The target is a bacterial addiction module toxin of the HicA family: MARITPIHWRKLLKIFQAEACILVGQTGDHLELKKAGAKRRIVIPKYRDIPVFIIENNLKTAGISRKRYFELQQKV

The starting binder is a nanobody, numbered sequentially along its chain: QVQLQESGGGSVQAGGSLKLSCAASGRIFYVELMGWFRQAPGQDREFVATILRVGVTAYADSVKGRFTISRDNAKNTGYLQMNSLKPEDTAVYYCAAVVFRLDDPDRPYLYWGQGTQVTVSS

Predicted starting complex, target first:
């Protein structure tokens, strides 16, 4: 059974971009993305190891299933 | 700096085809994402298609099966093949790219092209 583990912010960015989440903003320490039709922005902190709870919250916001997340992780 | 040069727009009859190109140039470390958005008069800019450097694609539901996005990583150029065009595809098409620059390789930058008109008449 696969478990979500911490990953680099660049990897997480690729995963969300593969789901049509588009970069719409950036500060020095985090990125903001938006998916078409979504009311909330997805925030990716620029950490080498993004904590799992942030990944899980971002997946929920973007409507990305755990199964799809693991598929994308292997593709990007 | 980085520039996006668009080409390939024009007028066609419904059912016709056009191919858009978008070439990124300048001080580029690499282009992570290339894509197209479009804007019809009086509407917000809407997502059309994107492609990642590794080839993973995403499409708006309204264009799936009719449009195909591709890219040539050696040329930093993206392509949008638009088939079975409909009058509702009429819009200004803007290419977009998320780029890591040579002078700031840890920060992604979003660039937009100037836009190219696509007109589909009935």
């Amino acid at each position: 059974m696969a478990r979500i583990t911490p990953i680099h912010w660049r990897k997480l960015l690729k995963i969300f971009q593969a789901e049509a989440c588009i970069l719409v903003g950036q500060t020095g320490d985090h990125l903001e993305l938006k998916k078409a039709g979504a009311k909330r922005r997805i925030v990716i902190p620029k950490y080498r190891d993004i904590p799992v709870f942030i990944i899980e919250n971002n997946l929920k916001t973007a409507g990305i299933s755990r199964k799809r997340y693991f598929e994308l992780q292997q593709k990007v | 700096q980085v520039q996006l040069q668009e080409s390939g727009g024009g007028s066609v009859q419904a059912g016709g085809s056009l191919k858009l190109s978008c070439a990124a140039s300048g001080r580029i470390f690499y282009v992570e994402l290339m894509g197209w958005f479009r804007q019809a008069p009086g509407q917000d800019r809407e997502f059309v298609a994107t492609i990642l450097r590794v080839g993973v694609t995403a499409y708006a539901d309204s264009v799936k099966g009719r449009f195909t996005i591709s890219r040539d990583n050696a040329k930093n150029t993206g392509y949008l093949q638009m088939n079975s065009l409909k009058p509702e595809d009429t819009a200004v098409y803007y290419c977009a790219a998320v780029v890591f620059r040579l002078d700031d390789p840890d920060r992604p930058y979003l660039y937009w092209g100037q836009g190219t008109q696509v007109t589909v008449s009935s």

The site spans the target's helical residues W9, R10, L13, K14, Q17, A18 and K75, its loop residue A20, and its strand residues I22, L23, Q26 and L31. All three binder CDRs touch it, helped by framework residues F37 and F47. Structures and binding outcomes alike are computed, not measured. Each variant edits the working design, the best so far, and is compared with it.

We begin with V56T in CDR2, where valine rests against target A18 and K75. The prediction is that binding falls sharply. The model cannot place this variant reliably. Threonine has nearly valine's shape, so the likely cost is a hydroxyl in a nonpolar contact.

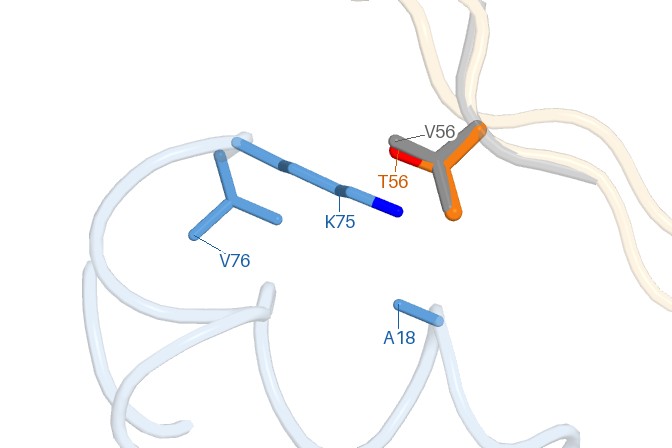
V56T overlaid on the earlier pose near target A18, K75 and V76, with the old side chain gray, the new orange and target residues blue. The close-ups each come from a single predicted structure, whose polar contacts are dashed; the text follows the consensus of the predictions, so the two can differ.

L52I and A58G also lie in CDR2. The leucine contacts target Q17 and A18, while the alanine grazes A18 and A20. The edits make the binder far less sticky in the model, with no dependable pose. Earlier branching or a looser backbone could be responsible.

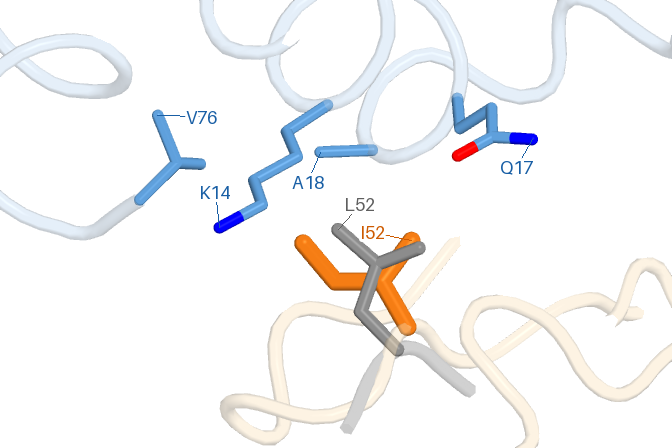
L52I beside target K14, Q17, A18 and V76.

A58I enlarges that same alanine by target A18 and A20. The variant is predicted to bind much more loosely. Its placement is uncertain, but branching close to the backbone may crowd this spot.

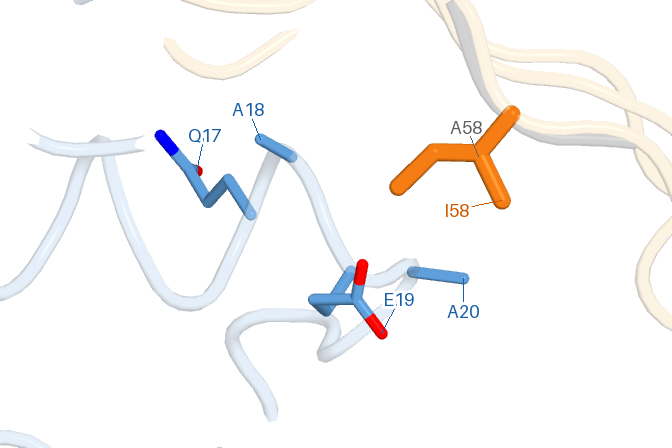
A58I overlaid on the earlier pose near target Q17, A18, E19 and A20.

In CDR3, F100I replaces a ring that only brushes target W9, R10 and L13. The variant roughly matches the working design in predicted binding and is not kept. Isoleucine makes no lasting contact, and binder P108 loses target L23. The phenylalanine probably contributes little directly.

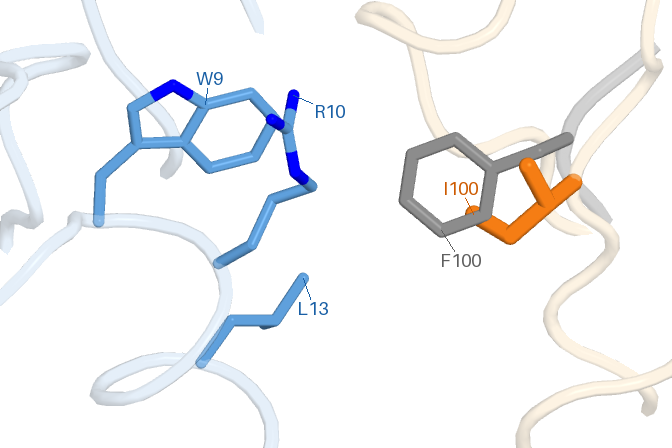
F100I beside target W9, R10 and L13.

D106Q and L110M change two CDR3 contacts, a salt bridge to target R10 and packing against target L23. The binder is expected to bind far less tightly. No clear pose emerges. Losing the negative charge is a plausible cause, though methionine may share the blame.

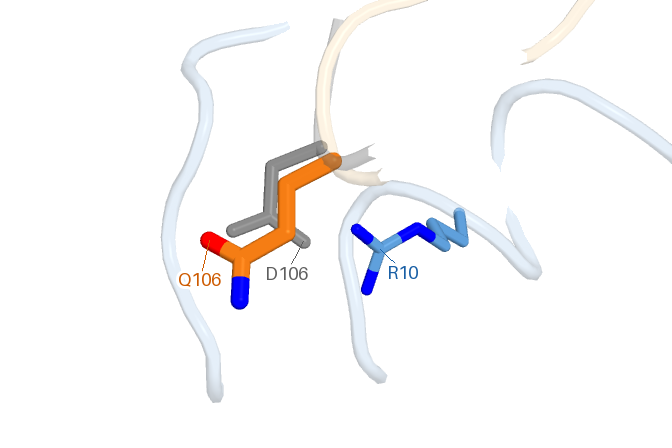
D106Q overlaid on the earlier pose near target R10.

L33P alters the CDR1 leucine that leans on target Q17. Computed binding drops steeply. Proline still touches Q17, so the contacts do not explain the loss; its constrained backbone may distort the loop.

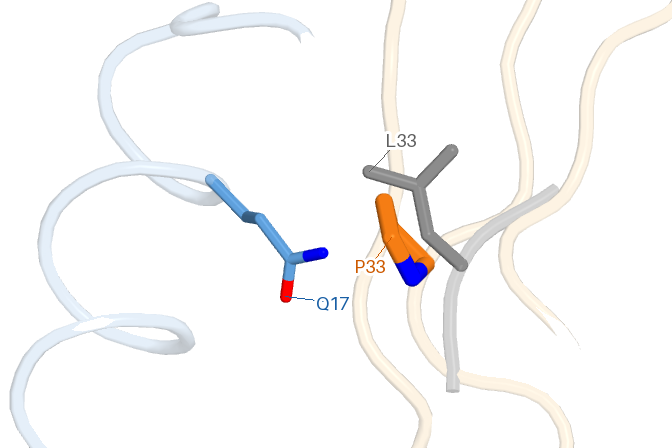
L33P beside target Q17.

L33I puts an isomer of leucine at the same contact with target Q17. This leaves the binder much less sticky in the model. The pose is unresolved, and side-chain shape apparently matters here beyond hydrophobicity.

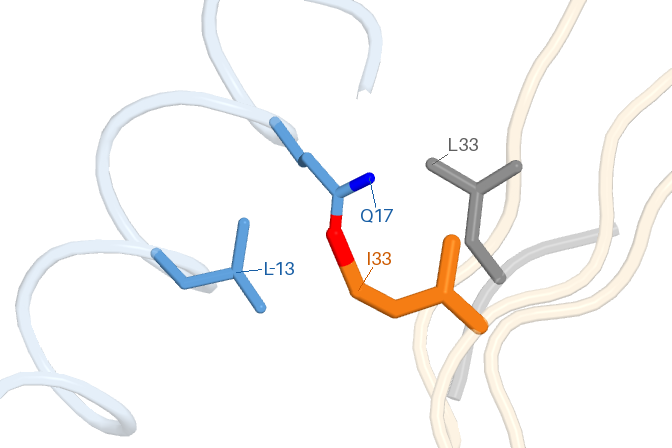
L33I beside target L13 and Q17.

F100L returns to the ring that skims target W9, R10 and L13. The variant is modelled to bind far more loosely and has no trustworthy placement. The contacts do not explain why isoleucine is tolerated and leucine is not.

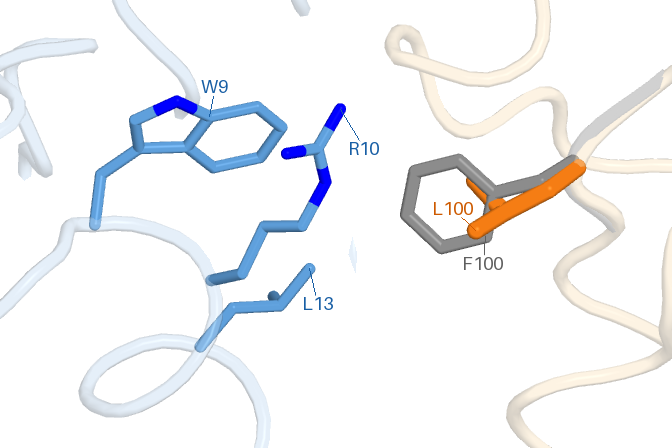
F100L overlaid on the earlier pose near target W9, R10 and L13.

L33W and F100Y change both positions, one against target Q17 and the other lightly touching W9, R10 and L13. The pair outperforms the working design in predicted binding and is carried forward. Binder W33 donates a hydrogen bond to the backbone of target Q17 and contacts Q17 and I22, while binder Y100 meets target R10. Binder L52 loses target Q17, and V56 loses target A18. Aromatics with polar groups plausibly suit this partly polar surface, but neither edit can take the credit alone.

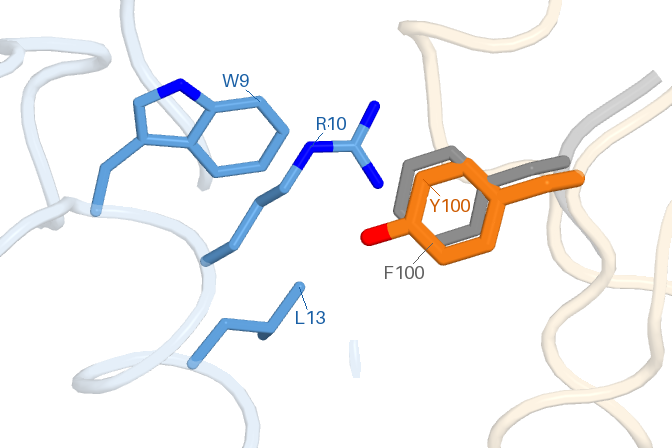
F100Y beside target W9, R10 and L13.

T50Y changes a CDR2 threonine that just reaches target Q17. The binder is expected to bind much less tightly. The model finds no firm pose, perhaps because the ring has too little room.

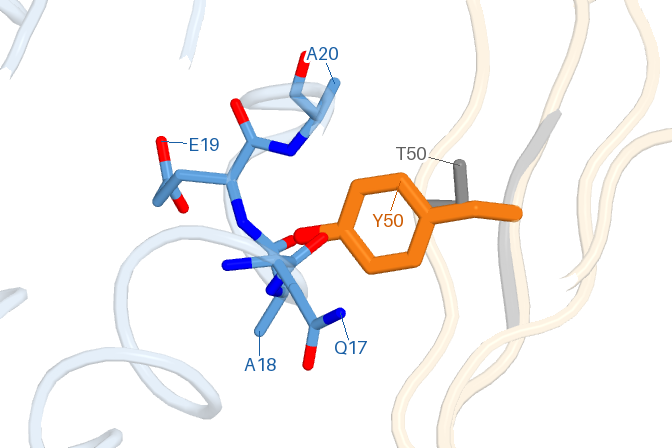
T50Y overlaid on the earlier pose near target Q17, A18, E19 and A20.

Next come D106S and L110W. The aspartate now has a backbone hydrogen bond to target K46 as well as its R10 salt bridge, and the leucine lies against target L23. Predicted binding is sharply down, with no reliable placement. Again the charge is removed alongside an edit at 110, so their effects cannot be separated.

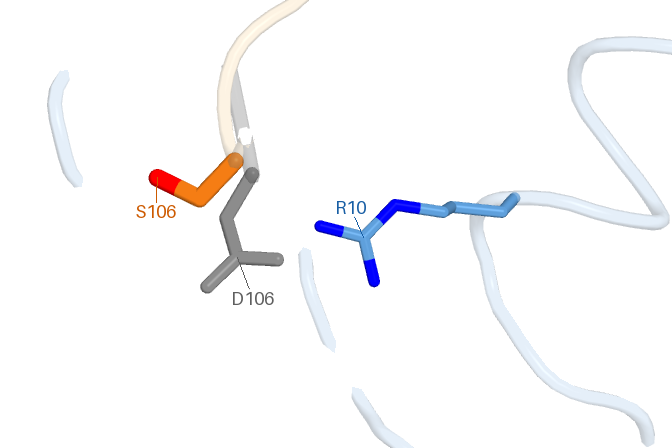
D106S beside target R10.

E32D shortens a CDR1 residue touching target K14, and R101D reverses a CDR3 charge with no regular target partner. Together they make the binder far less sticky in the model. The pose is uncertain. Aspartate may fall short of K14, or the reversal may unsettle CDR3.

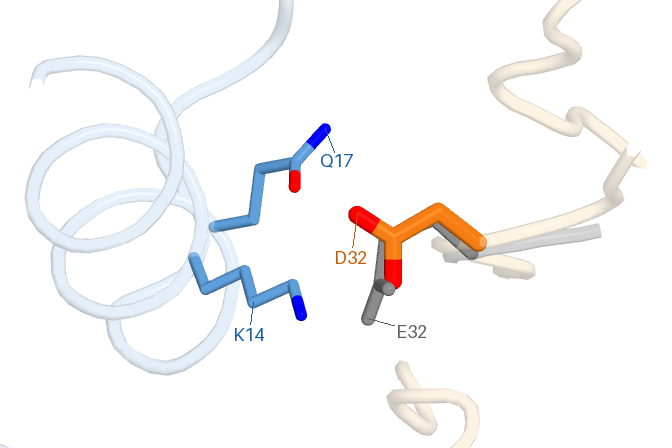
E32D beside target K14 and Q17.

Y30L replaces a CDR1 tyrosine grazing target R10, and L110D replaces the leucine against target L23. The variant is predicted to bind much more loosely and cannot be placed with confidence. A charge facing a hydrophobic residue is the likelier problem, although Y30L may contribute.

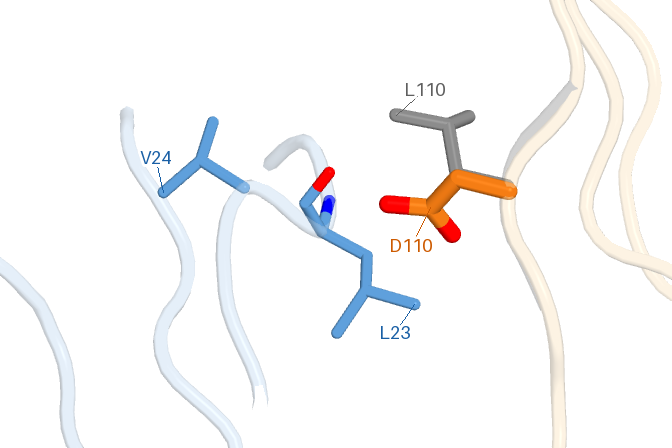
L110D overlaid on the earlier pose near target L23 and V24.

Y100F strips the hydroxyl from the ring by target R10. With it comes P108T, at a CDR3 proline that nestles among target W9, L13, L23 and L31 and hydrogen-bonds through its backbone to Q26. The pair falls far below the working design in computed binding. No convincing pose remains. A polar threonine probably suits this hydrophobic patch poorly, though the lost tyrosine hydroxyl could also matter.

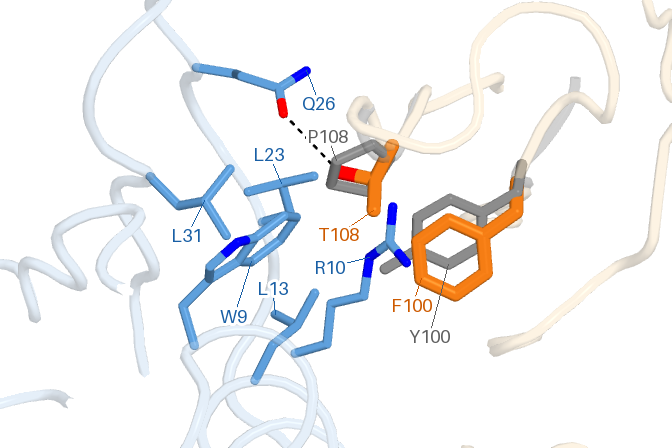
P108T and Y100F beside target W9, R10, L13, L23, Q26 and L31.

P108M changes only that proline in the patch of target W9, L13, L23 and L31. The binder is expected to bind far less tightly. Methionine keeps most contacts, including the backbone bond to target Q26, but loses L23. Binder W33 also loses its hydrogen bond, and binder R107 leaves target Q26. Hydrophobicity is seemingly not enough, and proline's compact rigidity may hold the loop in register.

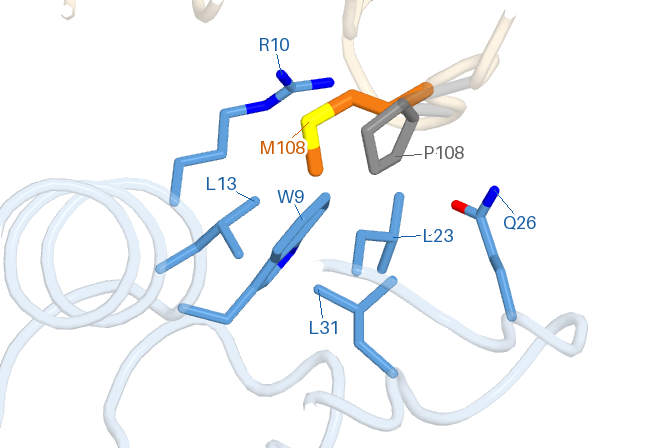
P108M beside target W9, R10, L13, L23, Q26 and L31.

W33T and L110V shrink the tryptophan at target Q17 and I22 and the leucine at target L23. Modelled binding goes down. Valine still reaches L23, and binder L52 regains target Q17. Threonine touches Q17 but lacks the hydrogen bond and the I22 contact, which may account for the decline.

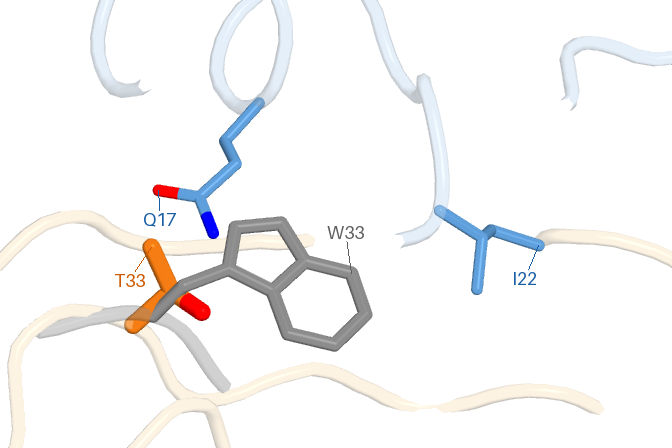
W33T beside target Q17 and I22.

A58K revisits the CDR2 alanine, now just brushing target A18. The edit makes the binder stickier in the model and joins the working design. Lysine lies along target E19 and forms a salt bridge with it, although binder Y100 slips from target R10. Unlike isoleucine, lysine is slender near the backbone and can carry a complementary charge out to the glutamate, which likely explains the difference.

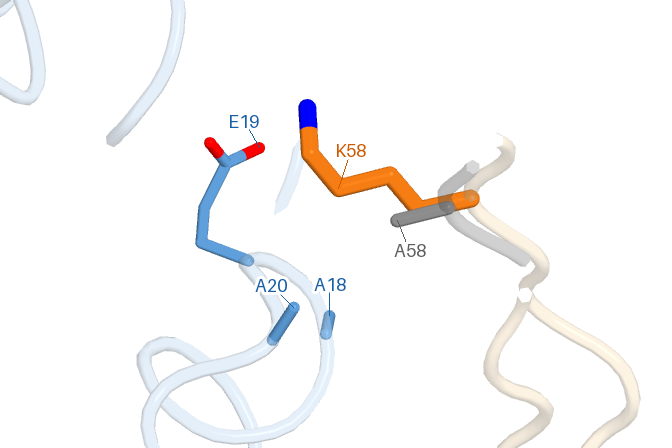
A58K beside target A18, E19 and A20.

P108A and L110A trim the proline in the target's hydrophobic patch and the leucine against target L23. The variant is predicted to bind more loosely. Binder A108 keeps only the backbone bond to target Q26, A110 still touches target L23, and framework W112 gains target I22. Leaving the patch unfilled is the probable cost.

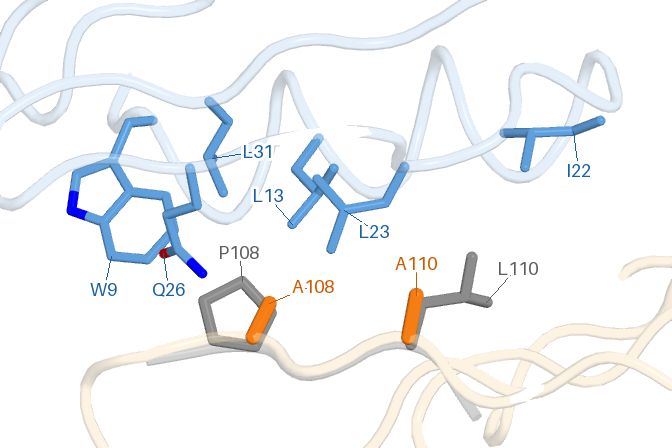
P108A and L110A beside target W9, L13, I22, L23, Q26 and L31.

V98Q and Y100W both lie in CDR3. The valine contacts target L23, and the tyrosine now only skims W9, R10 and L13. The pair beats the working design in predicted binding and is kept. Binder Q98 rests against target Q17 and hydrogen-bonds to it, W100 lies against target W9, R10 and L13, and binder W112 picks up target I22. A polar partner for Q17 and a broader ring across the helix may both help.

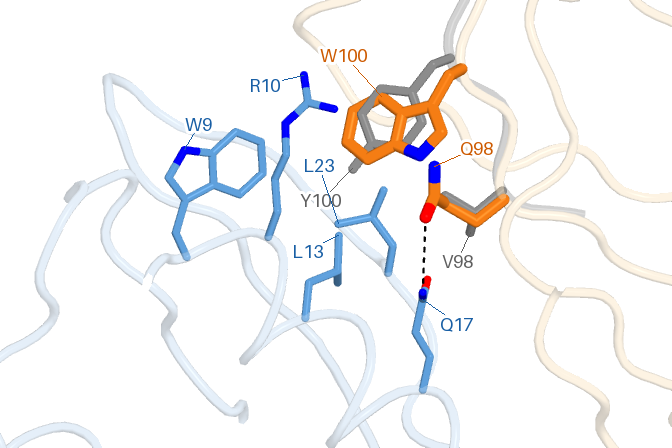
Y100W and V98Q beside target W9, R10, L13, Q17 and L23.

This is the best design overall. It differs from the start by L33W, A58K, V98Q and F100W, has a confidently modelled interface, and is predicted to bind far better.

Its sequence is: QVQLQESGGGSVQAGGSLKLSCAASGRIFYVEWMGWFRQAPGQDREFVATILRVGVTKYADSVKGRFTISRDNAKNTGYLQMNSLKPEDTAVYYCAAQVWRLDDPDRPYLYWGQGTQVTVSS

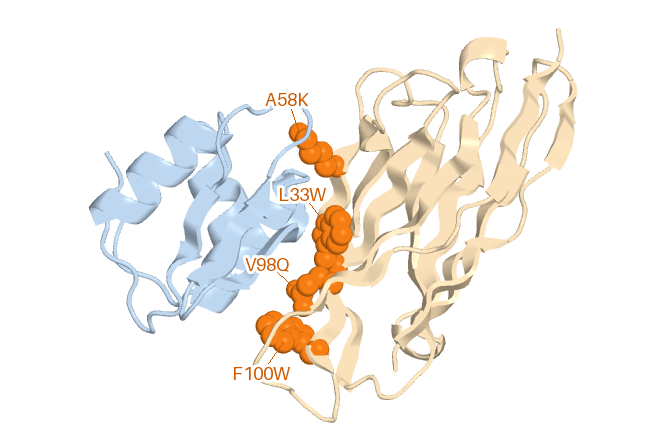
The final complex, with the target pale blue, the binder pale orange and side chains that differ from the start as orange spheres.

For this target, the predictions favor a hydrophobic center bordered by matched polar contacts. In the center, keep binder P108 among target W9, L13, L23 and L31, and L110 against target I22 and L23. A broad aromatic at binder 100 covers target W9, R10 and L13. Target Q17 takes hydrogen bonds from binder W33 and Q98. The favored residues at 33, 98 and 100 all arrive in paired edits, so their individual worth is uncertain.

At the edges, the predictions favor a long, positive side chain at binder 58 for target E19, the one gain traced to a single edit. They also support, less directly, keeping binder D106 opposite target R10, E32 by target K14 and L52 by target A18. Avoid replacing binder P108, putting a charge at 110 or a large ring at 50, and using proline at 33 or isoleucine at 33 or 58. Even edits as mild as V56T and F100L carry large predicted losses, so chemical similarity is a poor guide at this site.